The target is the putative pre-16S rRNA nuclease of Buchnera aphidicola.

Target sequence: MLILSFDFGTKNIGAAIGQNITYTAHALNSIKVIKGIPDWKKISYLIKYWMPKLIIVGYPLHMDGSKQKMTQKTIIFSKLLKKKYHIDVQLHDERLTTIEAKSILYTNGGYKKLKKKNIDSLSAALILESWFQKTKFKKI

Starting nanobody, numbered sequentially along its chain: QVQLVESGGGLVQAGGSLRLSCAASGFTHKILEMAWYRQAPGKEREWVAAIDFDYGLTKYADSVKGRFTISRDNAKNTVYLQMNSLKPEDTAVYYCYVFSRRHYWGQGTQVTVSA

A model of the two together, with the target as the first chain:
Amino acid sequence: MLILSFDFGTKNIGAAIGQNITYTAHALNSIKVIKGIPDWKKISYLIKYWMPKLIIVGYPLHMDGSKQKMTQKTIIFSKLLKKKYHIDVQLHDERLTTIEAKSILYTNGGYKKLKKKNIDSLSAALILESWFQKTKFKKI
Amino acid sequence: QVQLVESGGGLVQAGGSLRLSCAASGFTHKILEMAWYRQAPGKEREWVAAIDFDYGLTKYADSVKGRFTISRDNAKNTVYLQMNSLKPEDTAVYYCYVFSRRHYWGQGTQVTVSA
Repeated sequence: MLILSFDFGTKNIGAAIGQNITYTAHALNSIKVIKGIPDWKKISYLIKYWMPKLIIVGYPLHMDGSKQKMTQKTIIFSKLLKKKYHIDVQLHDERLTTIEAKSILYTNGGYKKLKKKNIDSLSAALILESWFQKTKFKKI
Repeated sequence: QVQLVESGGGLVQAGGSLRLSCAASGFTHKILEMAWYRQAPGKEREWVAAIDFDYGLTKYADSVKGRFTISRDNAKNTVYLQMNSLKPEDTAVYYCYVFSRRHYWGQGTQVTVSA
């Protein structure tokens, strides 16, 4: 079963692909968001290319002092994904994955790899890996 | 005509070293990851090491950290597994894995570590 994950953001959406046989996740090219509108042509391309059975979307929790707009925008994005593609969508806690992505990129490529699009796509891969770990333990 | 060719397996004494190679050819889609998995007799296939093709990030199973190194030839779709300080428990068939739109597995190469 192939699983596509997204890290929703106001300027970029990180994307990753993974599977539940070997529990691996891989960063894909990020998706641009222009004036709050995701590049739905690119998302449709990913869906058609990968044929995922499940979509995971990072869920922003504990955005203290932040407007509910980001959480609400993520929920709206998730509902649009289900409506457009008829694929199950799950929200998954993403609070630590961006920090981990920055650390990984800095260690392996220094400041040059800290571009926002690289962080977002690696964060999407880490979200999916976190989801795999949580799902594995839930079986026990 | 996708091909995965593993090489470098063999018999080695404990504490010794081996270097595995996997050459990937015939892929028409971008390779996202190459990795090594292993399967000992009567056990499930387990992940050993992986390298991401976009960022060059490496990951290792805890059982091999500090002893094994995965690397890539930048000019080829070839990955290596340098295995140092080998232990009898490292005895297994080692499989090359490629993720490129689909999953691809090599035929495997036997590694045997004698006490």

All structures and binding effects here are computed predictions, untested by experiment.

The first mutant carries Leu32→Trp in the binder's CDR1, where leucine rests against target His26 and Trp50. Once it is adopted, the binder is predicted to bind more tightly. Tryptophan keeps those contacts and reaches target Leu28, probably because its broad ring covers more nonpolar surface. The pose also shifts: binder Glu33 and Tyr37 gain hydrogen bonds to target Thr22 and the Ile21 backbone, while binder Tyr55 loses its earlier contacts. This mutant becomes the reference, the design on which further replacements are made.

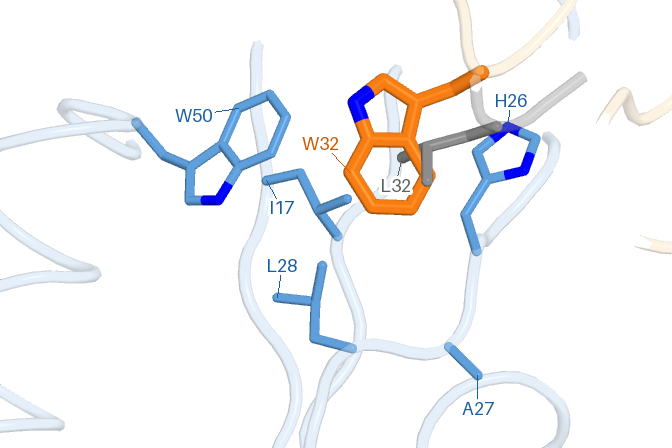
Leu32→Trp near target His26, Leu28 and Trp50, with the old side chain gray, the new one orange and target residues blue. Throughout, dashed lines are the polar contacts of just the one model drawn; a bond that most other predictions lack is treated as absent in the text.

Trp32→Thr puts a small polar residue where the ring meets target His26, Leu28 and Trp50. The predicted binding outcome, compared with the reference, is a large loss. No reliable pose emerges, which suggests that this patch needs nonpolar bulk. Trp32 stays.

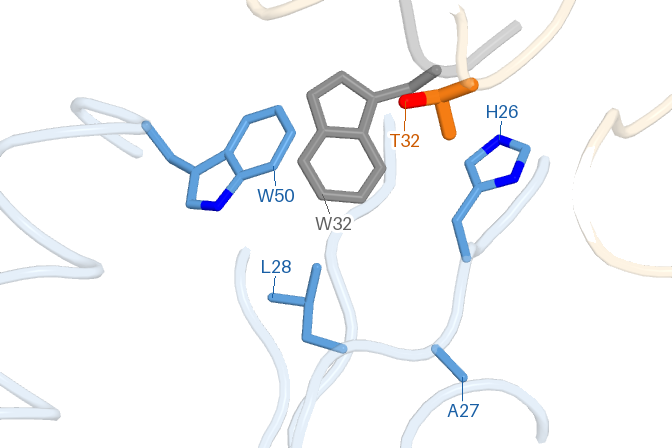
Trp32→Thr beside target His26, Leu28 and Trp50.

Tyr55→Arg replaces a CDR2 residue that now leans on target Leu114. Probably, this leaves the binder holding the target about as tightly. Arginine forms a salt bridge with target Glu129, but the cost of taking charges out of water may cancel the benefit. The reference is unchanged.

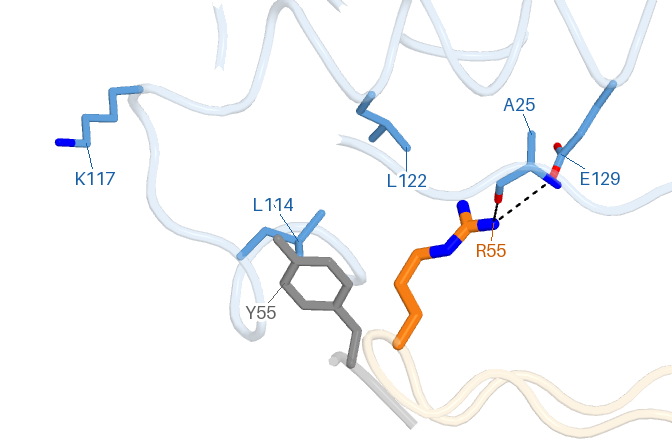
Tyr55→Arg with target Leu114 and Glu129.

His103→Phe alters a CDR3 residue lying against target Gln19 and Ile21. Introducing it is expected to raise binding. Phenylalanine retains both neighbors and adds target Leu2, and binder Tyr97 gains a hydrogen bond to Gln19. Reaching Leu2 plausibly helps anchor the loop, and the mutant becomes the reference.

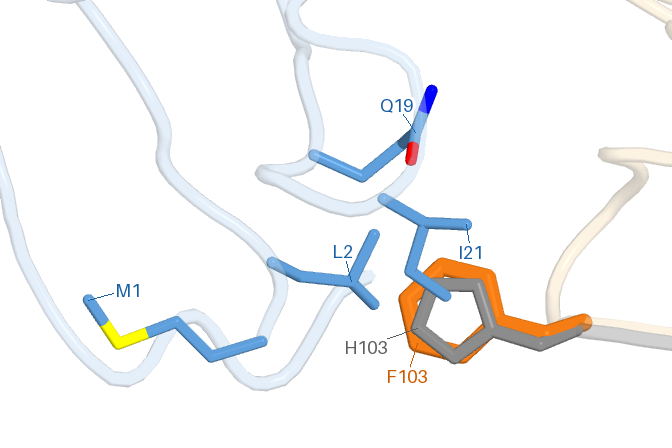
His103→Phe among target Met1, Leu2, Gln19 and Ile21.

Tyr97→Phe/Ser100→Gly/Arg102→Asp changes CDR3 in several places. Tyr97 hydrogen-bonds to target Gln19 and contacts Ile21 and Thr22, whereas Ser100 and Arg102 only graze the area around target Trp50. The computed effect on binding is a steep reduction. With no credible pose, the lost hydroxyl, the more flexible backbone and the reversed charge all remain possible causes. None is kept.

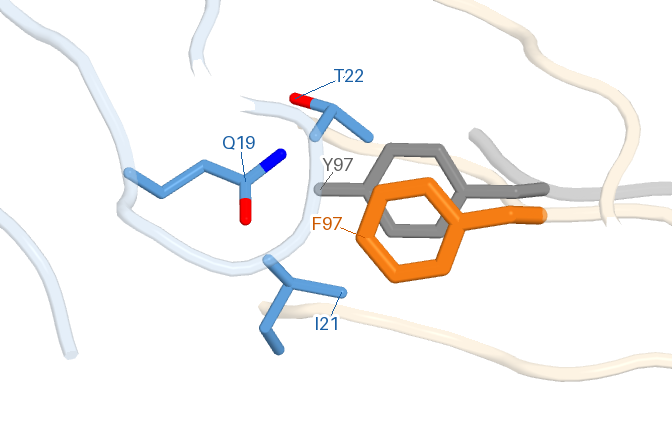
Tyr97→Phe beside target Gln19, Ile21 and Thr22.

Next comes Asp54→Asn/Lys59→Asp/Phe99→Leu. In CDR2, Asp54 brushes target Ala27, and Lys59 brushes Tyr23, Thr24 and Glu129. In CDR3, Phe99 nestles among target Leu2, Ile17, Gln19, His26 and Trp50. With these replacements, the binder is predicted to bind far more loosely, and its placement becomes uncertain. Losing the well-surrounded ring is a likely cause, although Asp59 might also repel Glu129. The reference stands.

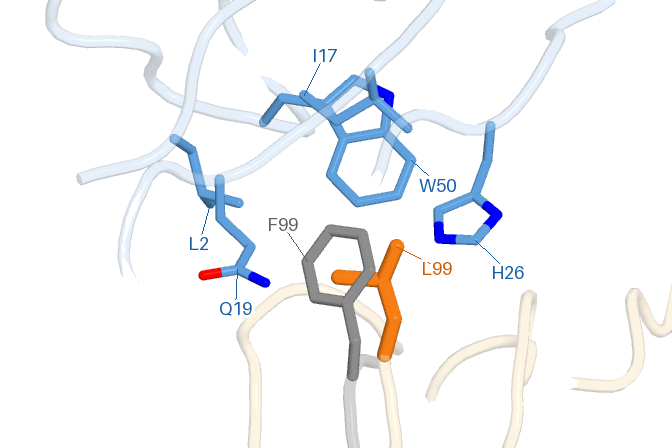
Phe99→Leu amid target Leu2, Ile17, Gln19, His26 and Trp50.

Phe99→Trp enlarges the ring in that same mostly nonpolar site. The modeled outcome against the reference is a loss. Tryptophan keeps the contacts and adds target Gly18, but binder Glu33 and Asp52 lose their hydrogen bonds to target His26, with Asp54 forming one instead. The extra bulk may disturb this polar network, so Phe99 is retained.

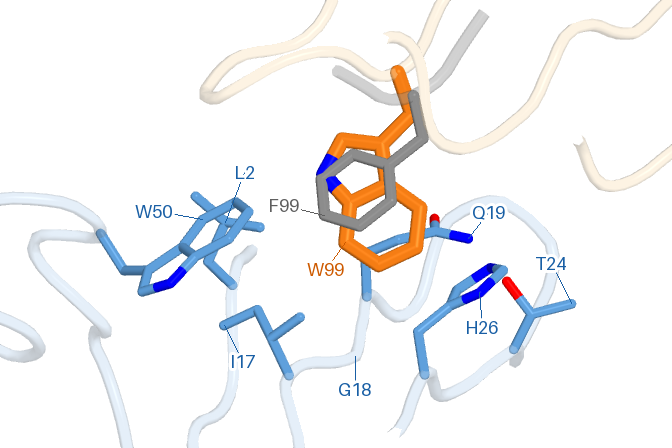
Phe99→Trp with target Ile17, Gly18, His26 and Trp50.

Arg101→Thr shortens a CDR3 side chain that lies along target Tyr49 and hydrogen-bonds to its backbone. This probably leaves the binder gripping much less tightly. Threonine still touches Tyr49, but the backbone bond disappears, as does binder His29's hydrogen bond to that tyrosine. Arginine's reach and donor groups seem to secure this helical part of the target, and it stays.

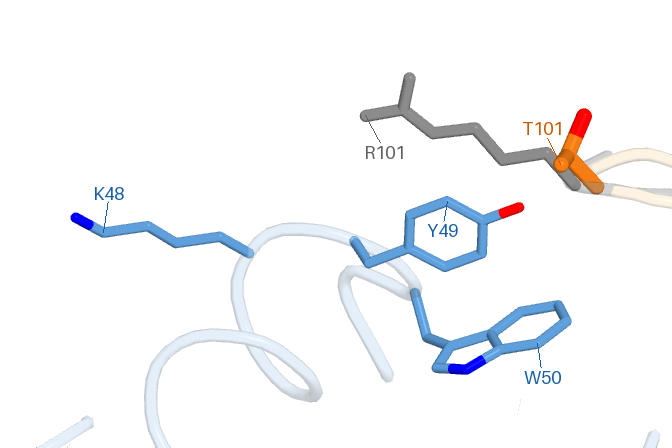
Arg101→Thr beside target Lys48, Tyr49 and Trp50.

Glu33→Asp/Tyr55→His/Phe103→Gln spans all the CDRs. Glu33 hydrogen-bonds to target Thr22, Thr24 and His26, Tyr55 only skims Asn118, and Phe103 contacts Leu2, Gln19 and Ile21. Introducing the set is predicted to strengthen binding. Asp33 bonds to target Gln19 and His26, His55 has no lasting contact, and Gln103 bonds to the Met1 backbone while still touching Leu2. Binder Asp54 and Arg102 gain hydrogen bonds to target His26 and the Tyr49 backbone, respectively, although Asp52 and Phe99 let go of His26. Better polar pairing may explain the gain, but no single replacement can be credited. All carry forward into the new reference.

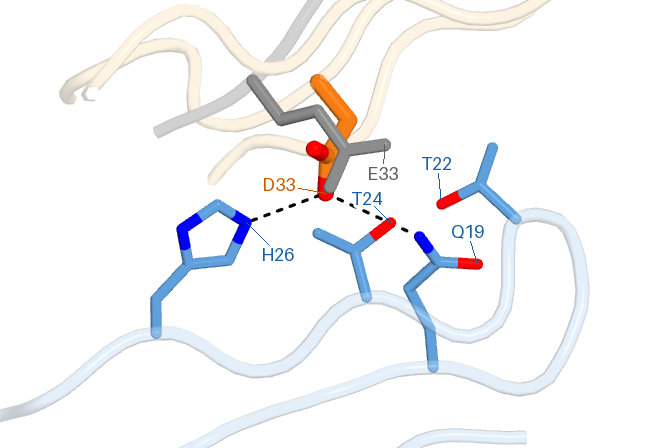
Glu33→Asp near target Gln19, Thr22, Thr24 and His26.

Tyr97→Leu removes the ring that covers target Gln19, Ile21 and Thr22, along with the hydroxyl bonded to Gln19. Judged against the reference, the expected effect is a sharp drop in binding. Leucine touches only Ile21, and nearby hydrogen bonds rearrange, with binder Asp33 leaving Gln19 and Gln103 turning to it. Tyrosine, which is kept, apparently helps organize this region.

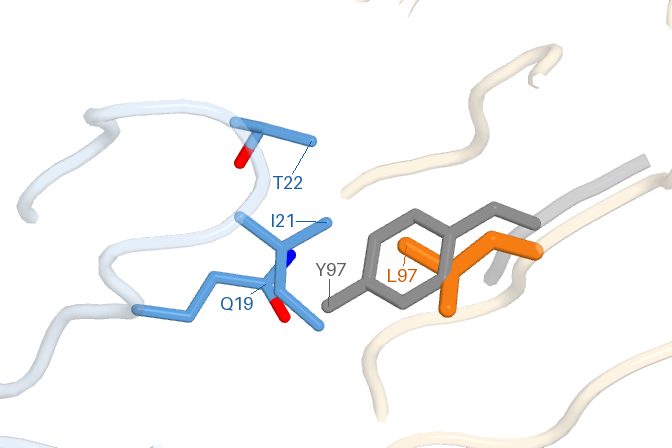
Tyr97→Leu next to target Gln19, Ile21 and Thr22.

Asp33→Gln/Ala35→His/Tyr97→Ile acts on the same stretch of target. Binder Asp33 bonds to Gln19 and His26, Ala35 scarcely meets Thr22, and Tyr97 bonds to Gln19. Once these changes are made, predicted binding is far looser. No dependable pose is found. Losing tyrosine could be enough, given the leucine result, but the CDR1 changes may contribute. The mutant is dropped.

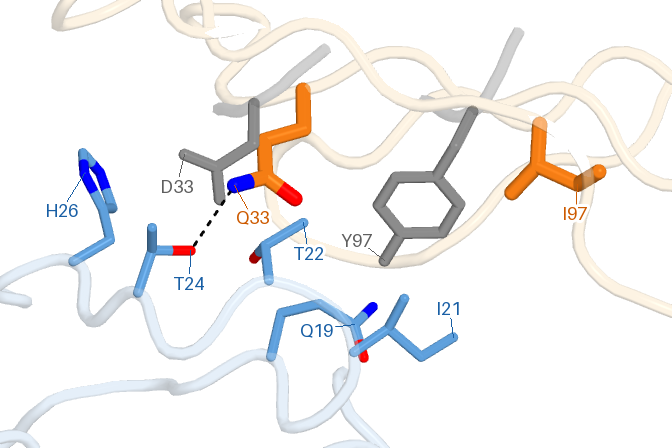
Asp33→Gln/Tyr97→Ile with target Gln19, Ile21, Thr22 and His26.

In Ala50→Arg/Asp54→Ser/Arg101→Tyr, the outgoing residues respectively touch target Thr22, bond to His26 and bond to the Tyr49 backbone. The computed binding outcome is a loss. Arg50 extends to target Thr24, but Ser54 hardly reaches His26, and Tyr101 rests on Tyr49 without the backbone bond. The lost hydrogen bonds may outweigh the added contact, though their separate effects are unknown. The reference remains.

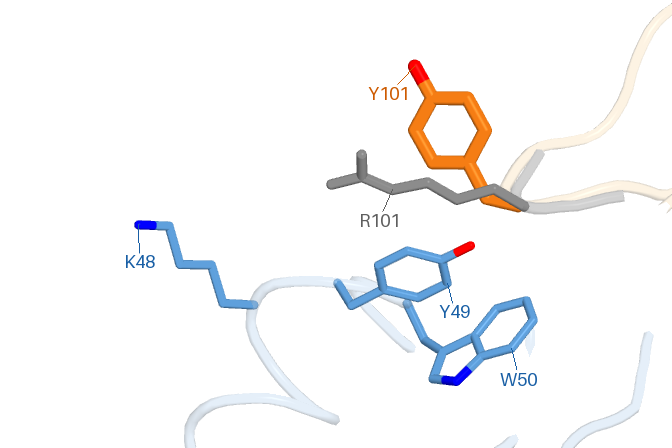
Arg101→Tyr alongside target Lys48, Tyr49 and Trp50.

Phe99→Leu now appears alone, replacing the ring that contacts target Leu2, Ile17, Gln19 and Trp50. In all likelihood, it leaves the binder attached far less tightly, and modeling gives no trustworthy pose. Together with the tryptophan result, this suggests that the site selects for size and shape as well as hydrophobicity. Phe99 stays.

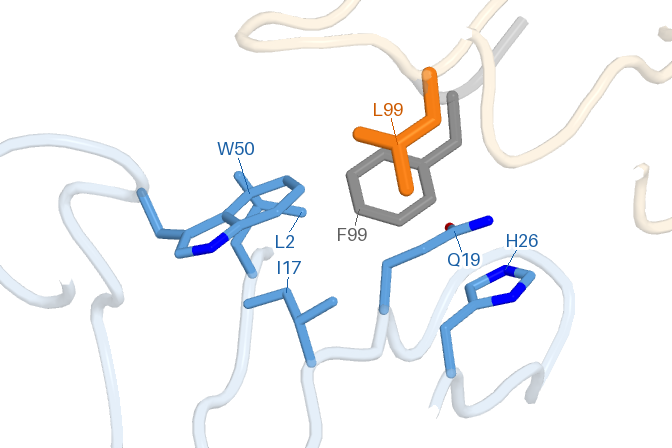
Phe99→Leu surrounded by target Leu2, Ile17, Gln19 and Trp50.

Tyr97→Met puts a flexible chain where the ring meets target Gln19, Ile21 and Thr22. Introducing it is predicted to lower binding greatly. Methionine makes only glancing contact with Gln19 and Thr22. Binder Trp47 and Lys59 pick up target Tyr23, but Asp54 and Arg102 lose bonds to target His26 and the Trp50 backbone. Like leucine, methionine seems unable to supply tyrosine's flat surface and polar tip, and it is discarded.

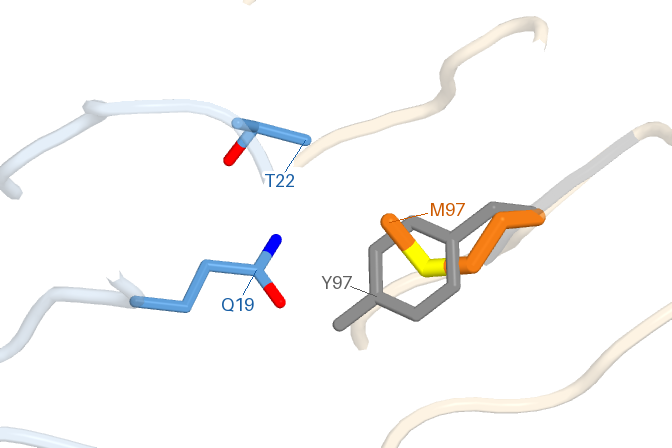
Tyr97→Met near target Gln19 and Thr22, with the old binder laid onto the new pose.

Arg102→Ser trims a CDR3 residue that now bonds to the backbone of target Tyr49 and Trp50 and rests on Met51. The predicted effect on binding is a reduction. Serine makes no stable contact, presumably because it is too short to reach the end of that helix. Arg102 is retained.

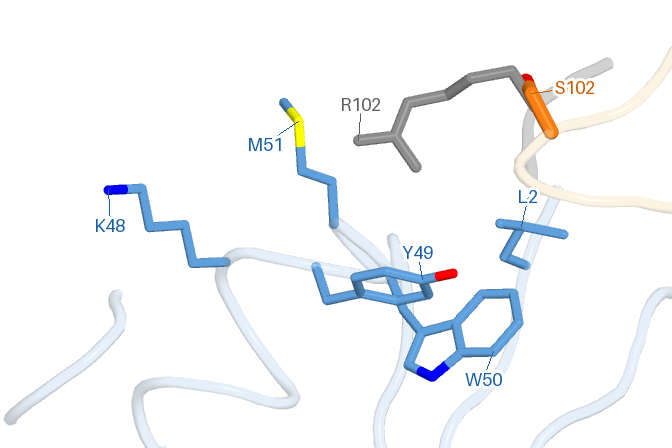
Arg102→Ser with target Tyr49, Trp50 and Met51.

The best design overall carries Leu32→Trp/Glu33→Asp/Tyr55→His/His103→Gln. It has a confidently modeled interface and is predicted to bind far better than the starting nanobody.

Final sequence: QVQLVESGGGLVQAGGSLRLSCAASGFTHKIWDMAWYRQAPGKEREWVAAIDFDHGLTKYADSVKGRFTISRDNAKNTVYLQMNSLKPEDTAVYYCYVFSRRQYWGQGTQVTVSA

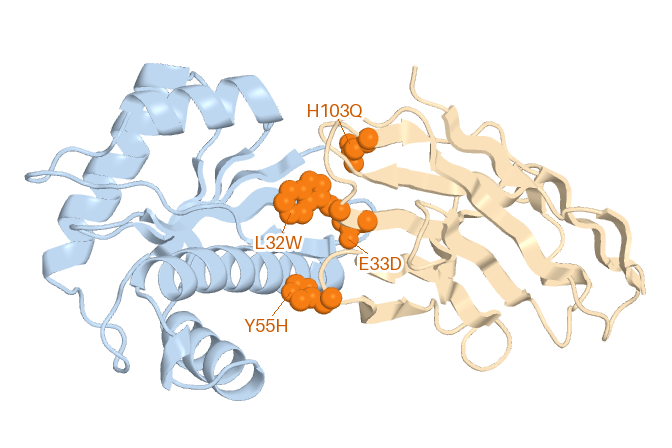
The final complex, with the target pale blue, the binder pale orange and side chains that differ from the start as orange spheres.

Against this target, the predictions favor a core of well-fitted aromatic side chains on the binder: Trp32 against target His26, Leu28 and Trp50, Phe99 against Leu2, Ile17 and Trp50, and Tyr97 covering Ile21 and Thr22 while bonding to Gln19. Around it, they favor long hydrogen-bond donors, Arg101 and Arg102, directed at the target backbone of Tyr49 and Trp50. Binder Asp33 and Asp54 pair with target His26, though neither was tested alone. Position 103 does best reaching target Leu2, as both phenylalanine and glutamine do, while position 55 appears tolerant. The predictions argue against shrinking residue 32, replacing Tyr97 with an aliphatic chain, making residue 99 smaller or larger, and shortening either CDR3 arginine.